# Changing a minibinder against a putative acyltransferase from Nitrosomonadales

Target: MTAKFNIEQLHWQSPKQAMLKALREQVFIIEQSVPEYIEWDEYDESAIHLLALDDVQQAIGCARILLERGRVGRMGVLKAWRGKGVGYALLMEAIAICKAQGLTQLQLSSQTHAIQFYEKAGFVVTSDAYIDANIWHKDMVLKWG

Starting binder: QETSFERWARFVEEAEEAAANGDDFYYYSEYPGSRMTPEEFAEKAKTDPELAQIYEYLMERPR

In silico complex, binder last:
């Protein structure tokens, strides 16, 4: 294992909320120009959040699981940490949580340039292309039950 | 000084490149009605110059 990090599961009211918000702001608002009113939504309060932390406890990646909808999103990795397995580890953890909660599938909306990343985990495309947050997207699903 | 469009376009191009290397980040929206067909987006772009610029750029990108 060449990169050292661990993944924590959080509720929105966690003491680490500020770290999670700062990471999402950097990746989505600053880097991707996502409008602030779109990035912060009502689903955060009831979601399961994942936070990847490096060996000095700095936030390096995140994901959001909406159990009632069977969906994962807000998956992001700090630029300096990309290509080191953080995103795949976050995705695997999200899948494991959903399996443990009794779900039989997991859905997401992928930016079309990221489809191959999700295909490595067994997701398959299930829609035509559409525009969301000014970027091409397609729906994808992973089924296990 | 980089415009908001230039910053967004740079992101799109960087994301396409990073994805080819197993990129570890993405975005999606859970807002009702946030997704649009190309036709719906084009219709909104008729009255929004920023969206019109984005639309023309998106039509040049792989879907």
């Amino acid at each position: 294992m060449t990169a050292k990090f661990n993944i924590e599961q959080l509720h929105w009211q966690s003491p680490k909320q500020a770290m999670l918000k700062a990471l999402r702001e950097q990746v989505f608002i600053i880097e991707q120009s996502v409008p602030e009113y779109i990035e912060w939504d009502e689903y955060d309060e009831s979601a399961i959040h994942l936070l990847a932390l490096d060996d000095v406890q700095q936030a390096i990646g995140c994901a959001r699981i909406l159990l009632e909808r069977g969906r994962v999103g807000r998956m992001g990795v700090l630029k300096a940490w990309r290509g080191k397995g953080v995103g795949y580890a976050l995705l695997m953890e999200a899948i494991a949580i959903c399996k443990a909660q009794g779900l039989t599938q997991l859905q997401l909306s992928s930016q079309t340039h990221a489809i191959q990343f999700y295909e490595k985990a067994g997701f398959v495309v299930t829609s035509d292309a559409y525009i969301d947050a000014n970027i091409w997207h397609k729906d994808m699903v992973l089924k296990w039950g | 000084q980089e415009t908001s469009f230039e910053r967004w376009a740079r992101f799109v191009e960087e994301a396409e490149e990073a994805a080819a290397n197993g990129d570890d980040f993405y975005y999606y929206s859970e807002y009702p009605g946030s997704r649009m067909t190309p036709e719906e987006f084009a219709e909104k772009a008729k009255t929004d110059p920023e969206l019109a610029q984005i639309y023309e750029y998106l039509m040049e990108r792989p879907r």

The 63-residue binder lays a long loop along target R71–M75. Its first helix meets target E31, Q32 and H113, and its later helices rest against target I131–W136. All structures and binding effects here are computed estimates, and none has been tested experimentally.

Residues belong to the binder unless identified as the target's.

## 1. R35→V and I54→M

The predicted effect of this pair is negative. Valine in the loop still touches target Y130, but gives up arginine's hydrogen bond to it and the salt bridge to target D139. Position 54, in helix 3, stays against target N134, so the lost polar contacts are the likelier cause.

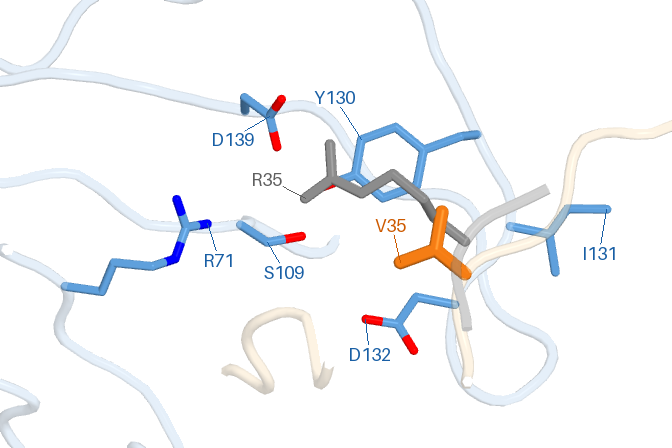
R35→V, with the old side chain gray, the new one orange, and target residues including Y130 and D139 blue. Each close-up shows one of several predicted models, with close polar atoms joined by dashes; the discussion ignores those that don't recur across predictions.

## 2. E30→F and F41→E

Here the predicted effect is strongly negative. F30 remains against target R71 without the salt bridge, while E41 in helix 2 puts a charge beside hydrophobic target I131. Either change could be costly.

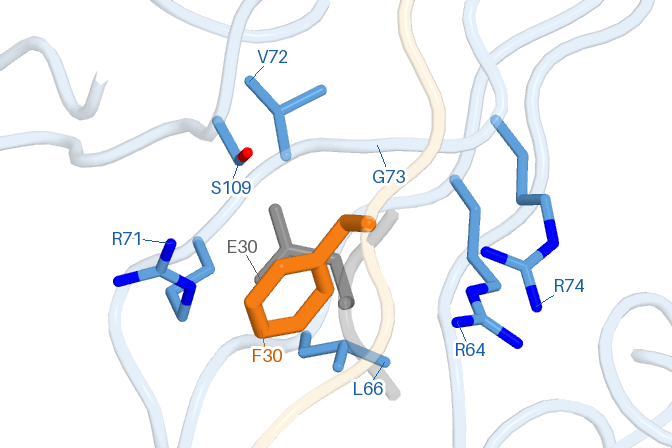
E30→F near target R71, with the old binder superimposed on the new pose.

## 3. R7→Q and R35→F

This mutant also has a strongly negative predicted effect. Position 7 loses only marginal contacts. F35, like valine, meets target Y130 and D132 without arginine's polar bonds, suggesting that hydrophobic bulk cannot replace them.

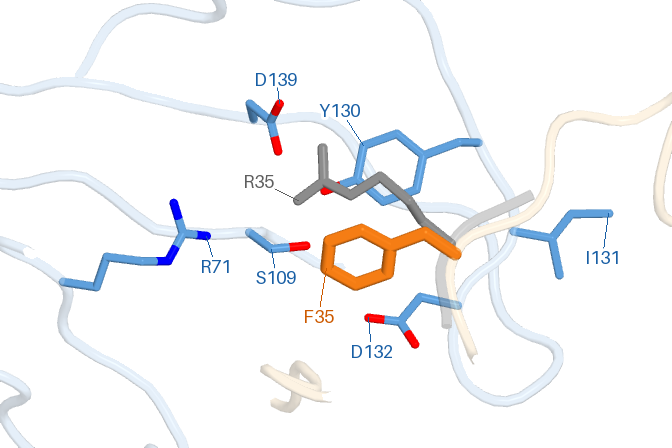
R35→F beside target Y130, D132 and D139.

## 4. E30→L and I54→R

The prediction is negative. L30 loses the salt bridge to target R71 and only grazes target E39 and R74, while R54 still meets target N134. Both mutants lacking E30 fare worse, though neither isolates it.

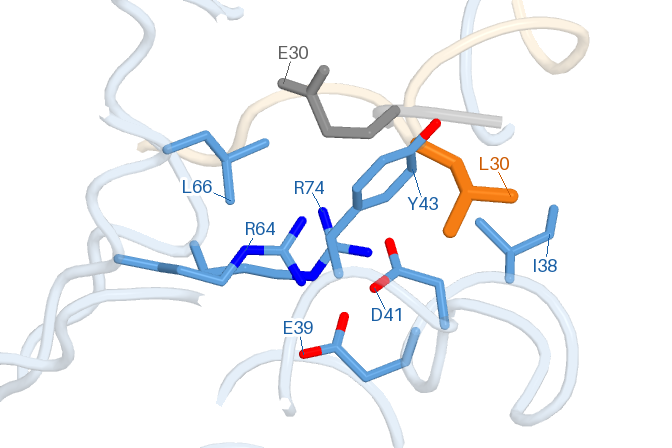
E30→L near target E39 and R74.

## 5. I54→L and L58→D

Together these have a strongly negative predicted effect. L58 originally nestles among target I131, N134 and W136, a largely hydrophobic patch that probably disfavors aspartate. The mutant cannot be placed reliably, so its new contacts are unknown.

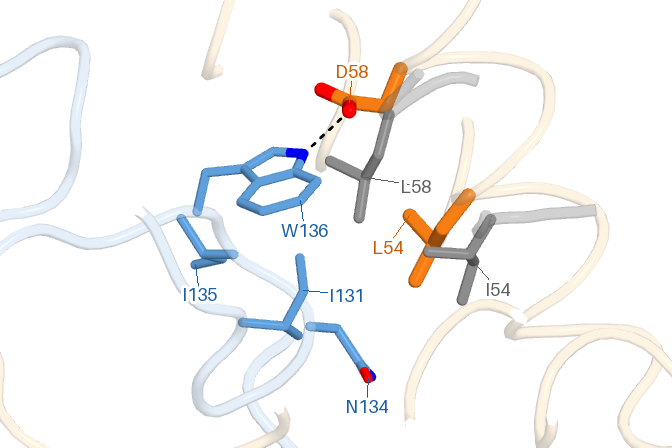
L58→D and I54→L with target I131, N134 and W136.

## 6. Y28→F and R61→H

The predicted effect is neutral, so the starting design stays. F28 retains packing with target V72, G73 and S109, and the lost hydrogen bond to target V72's backbone appears dispensable. Either residue at 61 only brushes target W136.

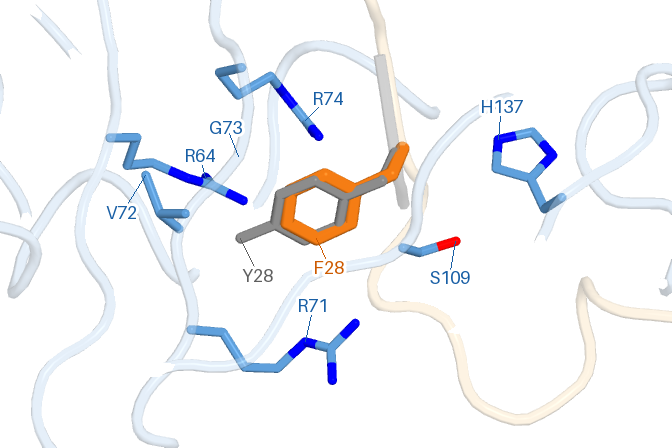
Y28→F beside target V72, G73 and S109.

## 7. S4→D and W8→L

These helix 1 changes have a positive predicted effect and give the best design so far. Position 8 trades packing and a hydrogen bond at target N134 for contact with target I135, a natural partner for leucine. D4 skims target S33, to which R7 gains a hydrogen bond. The helix may sit better, but the credit cannot be divided.

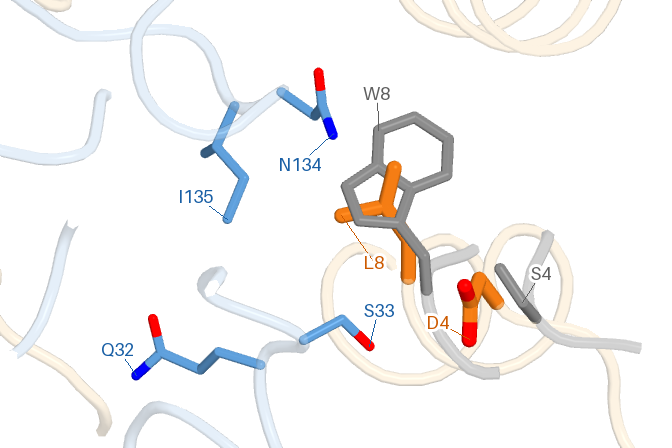
W8→L and S4→D near target S33, N134 and I135.

## 8. Y28→N and F41→I

Against that new best, the predicted effect is negative. Y28, now modeled against target F28, V34 and Q111, gives way to an asparagine that bonds to the backbone of target V72 and R74. I41 still touches target I131. Losing either aromatic ring might outweigh the added bonds.

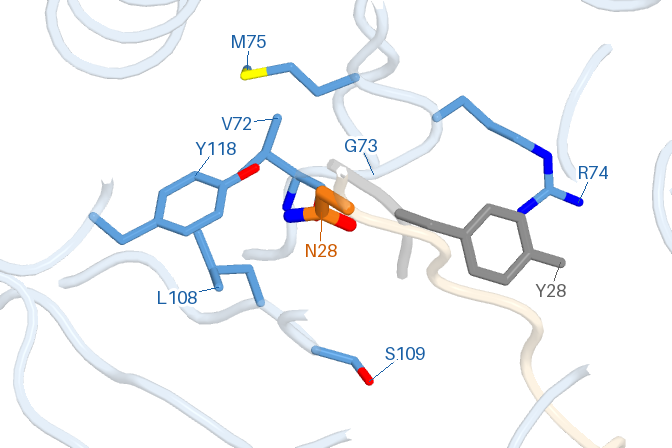
Y28→N beside target V72, G73 and R74.

## 9. D24→E and M59→L

This pair is neutral in the prediction and is not kept. The longer E24 reaches target G83 and G85, hydrogen-bonding to the latter's backbone, while position 59 lets go of target W136. Gain and loss may cancel.

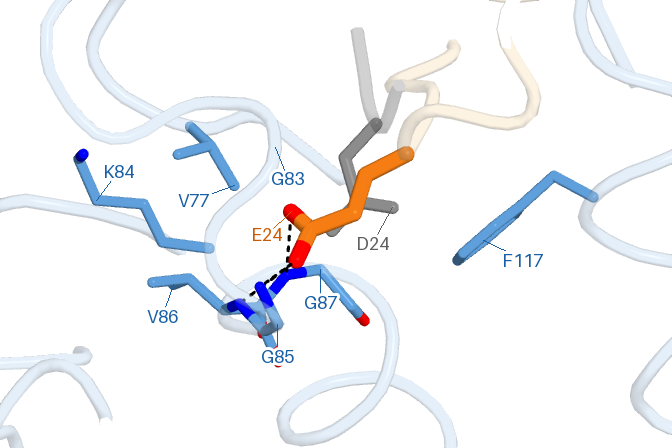
D24→E near target G83, G85 and F117.

## 10. F25→M, Y27→F, Y28→A and Y31→W

The predicted effect is positive, and all four changes carry forward. Position 25 moves from target R82 and H113 to target A114. Position 27 leaves the patch around target F117 for target V27, G76, R82, Q111 and H113. A28 tucks against target M75, L108 and Y118. The larger W31 keeps target I38 and R74, adds neighbors including target F28 and V34, and hydrogen-bonds to target E39.

The main chains also pair up: F27 with target Q111, A28 with target R74 and M75, and S29 with target S109. A small residue at 28 plausibly lets the loop settle closer, though no mutant tests this alone.

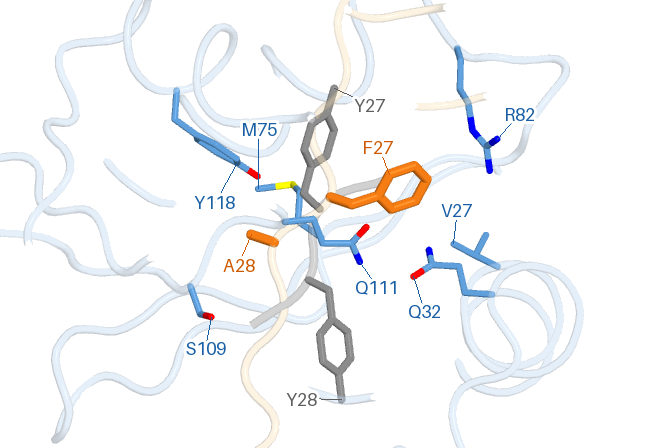
Y27→F and Y28→A among target V27, M75, Q111 and Y118.

## 11. Y26→P and F41→Y

A positive predicted effect makes this the best design so far. P26 loses tyrosine's contact with target R82 but retains target V77, G87 and F117, and its ring may steady the loop. Y41 preserves packing with target I131 while its hydroxyl allows a hydrogen bond to target N134. Either or both could help.

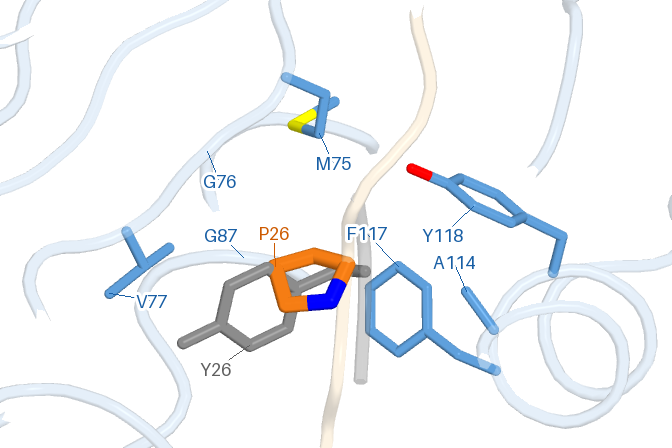
Y26→P beside target V77, G87 and F117.

## 12. E14→Y, P26→E, W31→Y and M36→I

The combined predicted effect is negative. Y14 exchanges a salt bridge with target K79 for a hydrogen bond to target R82. Y31 no longer reaches target F28, and F27 loses its backbone pairing with target Q111. E26 adds a bond to target G87 and I36 adds packing with target I131, but these apparently fail to compensate.

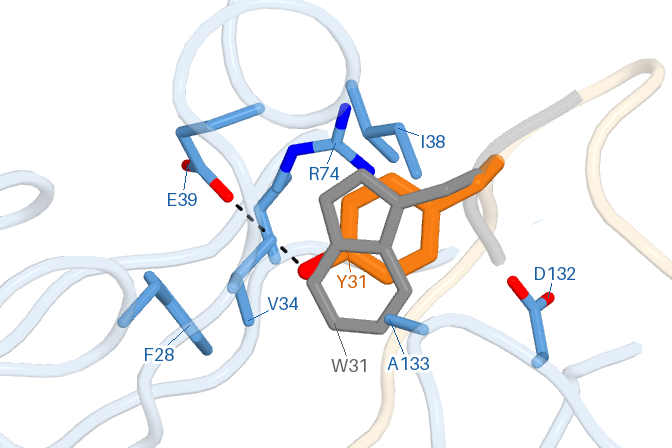
W31→Y among target F28, V34, I38 and E39.

## 13. P26→F, F27→L, E30→Q and R63→Q

This set comes out strongly negative in the prediction. F26 leaves target V77 and G87, L27 exchanges phenylalanine's broad contacts for target M75, and Q30 loses the salt bridge to target R71. Q63 keeps its neighbors, which points to the loop as the problem.

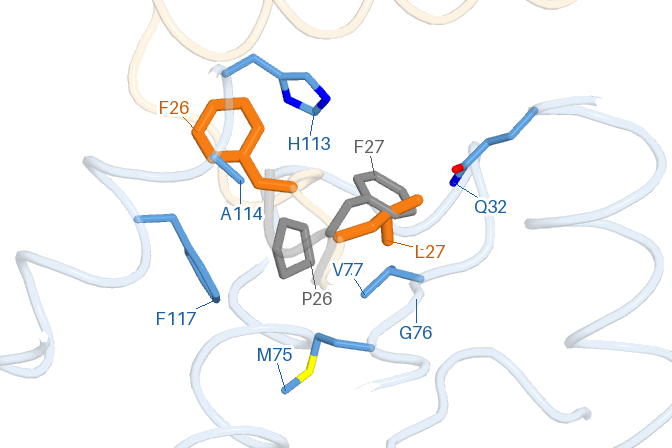
F27→L and P26→F near target M75, H113 and F117.

## 14. E14→N, E16→L, F27→L and A28→Q

Again, the predicted effect is strongly negative. L27 loses target V27, Q111 and H113, and the main-chain bonds from positions 28 and 29 to target R74 and S109, respectively, disappear. Glutamine may be too large for this loop arrangement. N14 also forfeits the salt bridge to target K79, while position 16 stays peripheral.

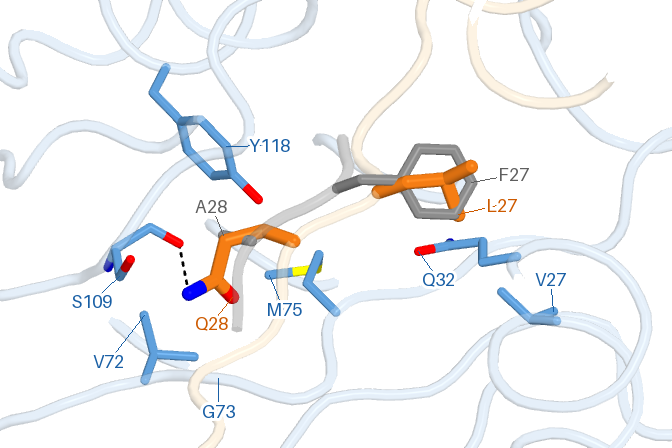
F27→L and A28→Q near target V27, M75 and Y118.

## 15. D4→H and S29→W

These changes have a negative predicted effect. H4 touches target S33 without the earlier backbone hydrogen bond. W29 sheds serine's bonds to target R74 and H137 and takes up contact with target V34, while W31 loses target F28, V34 and its bond to target E39. The tryptophans seem to compete for one surface.

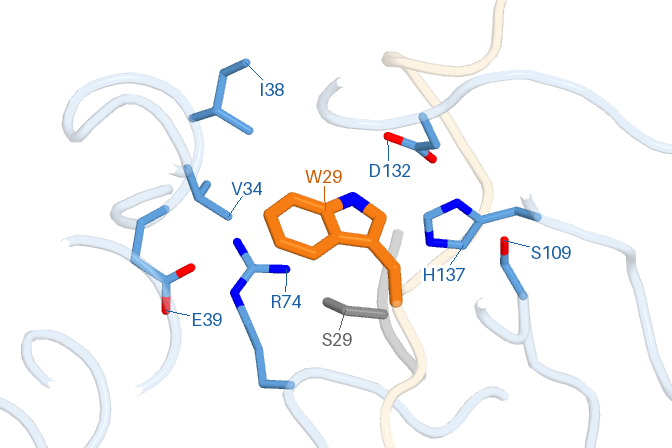
S29→W among target V34, I38, R74 and H137.

## 16. S34→T, I54→L, R61→V and P62→D

The prediction is strongly negative. T34 keeps the bond to target D132 and gains packing with target I38, but loses the bond to target A133. The other changed positions keep similar contacts, while F11 and V12 slip off target I135. These shifts do not clearly explain so large a drop.

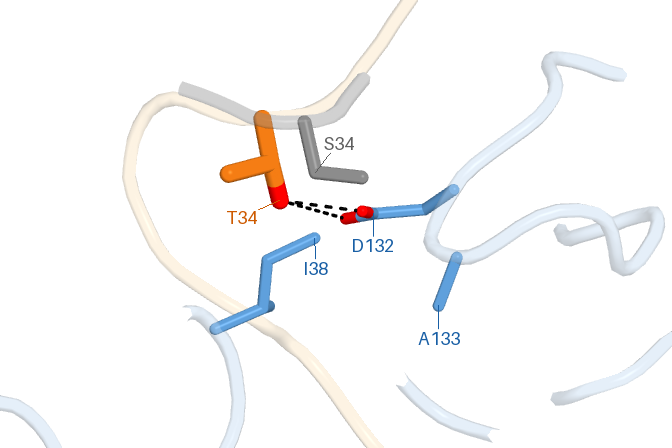
S34→T beside target I38, D132 and A133.

## The best design and what the target wants

Mutant 11 is the best overall, with a strongly positive predicted effect relative to the start. It carries S4→D, W8→L, F25→M, Y26→P, Y27→F, Y28→A, Y31→W and F41→Y.

Final binder: QETDFERLARFVEEAEEAAANGDDMPFASEWPGSRMTPEEYAEKAKTDPELAQIYEYLMERPR

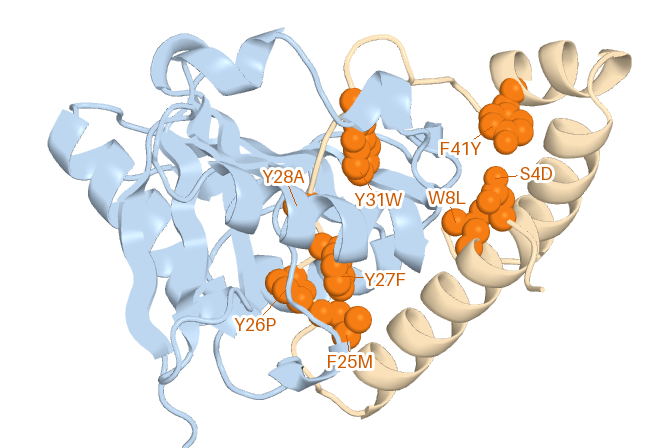
The final complex, with the target pale blue, the binder pale orange, and side chains that differ from the start as orange spheres.

The predictions favor a loop that pairs its backbone with the target's, with proline at 26 and small residues at 28 and 29 between the aromatic F27 and W31. They also favor an acid at 30 for target R71 and arginine at 35 for target Y130 and D139. On the helices, hydrophobic L8 and F11 cover target I135, L58 covers target I131 and W136, and Y41 combines packing with a hydrogen bond.

Every mutant combines changes, so these preferences are inferences. The predictions argue against removing the loop's salt bridges, placing acids at 41 or 58, shrinking the aromatics at 27 and 31, or crowding positions 28 and 29.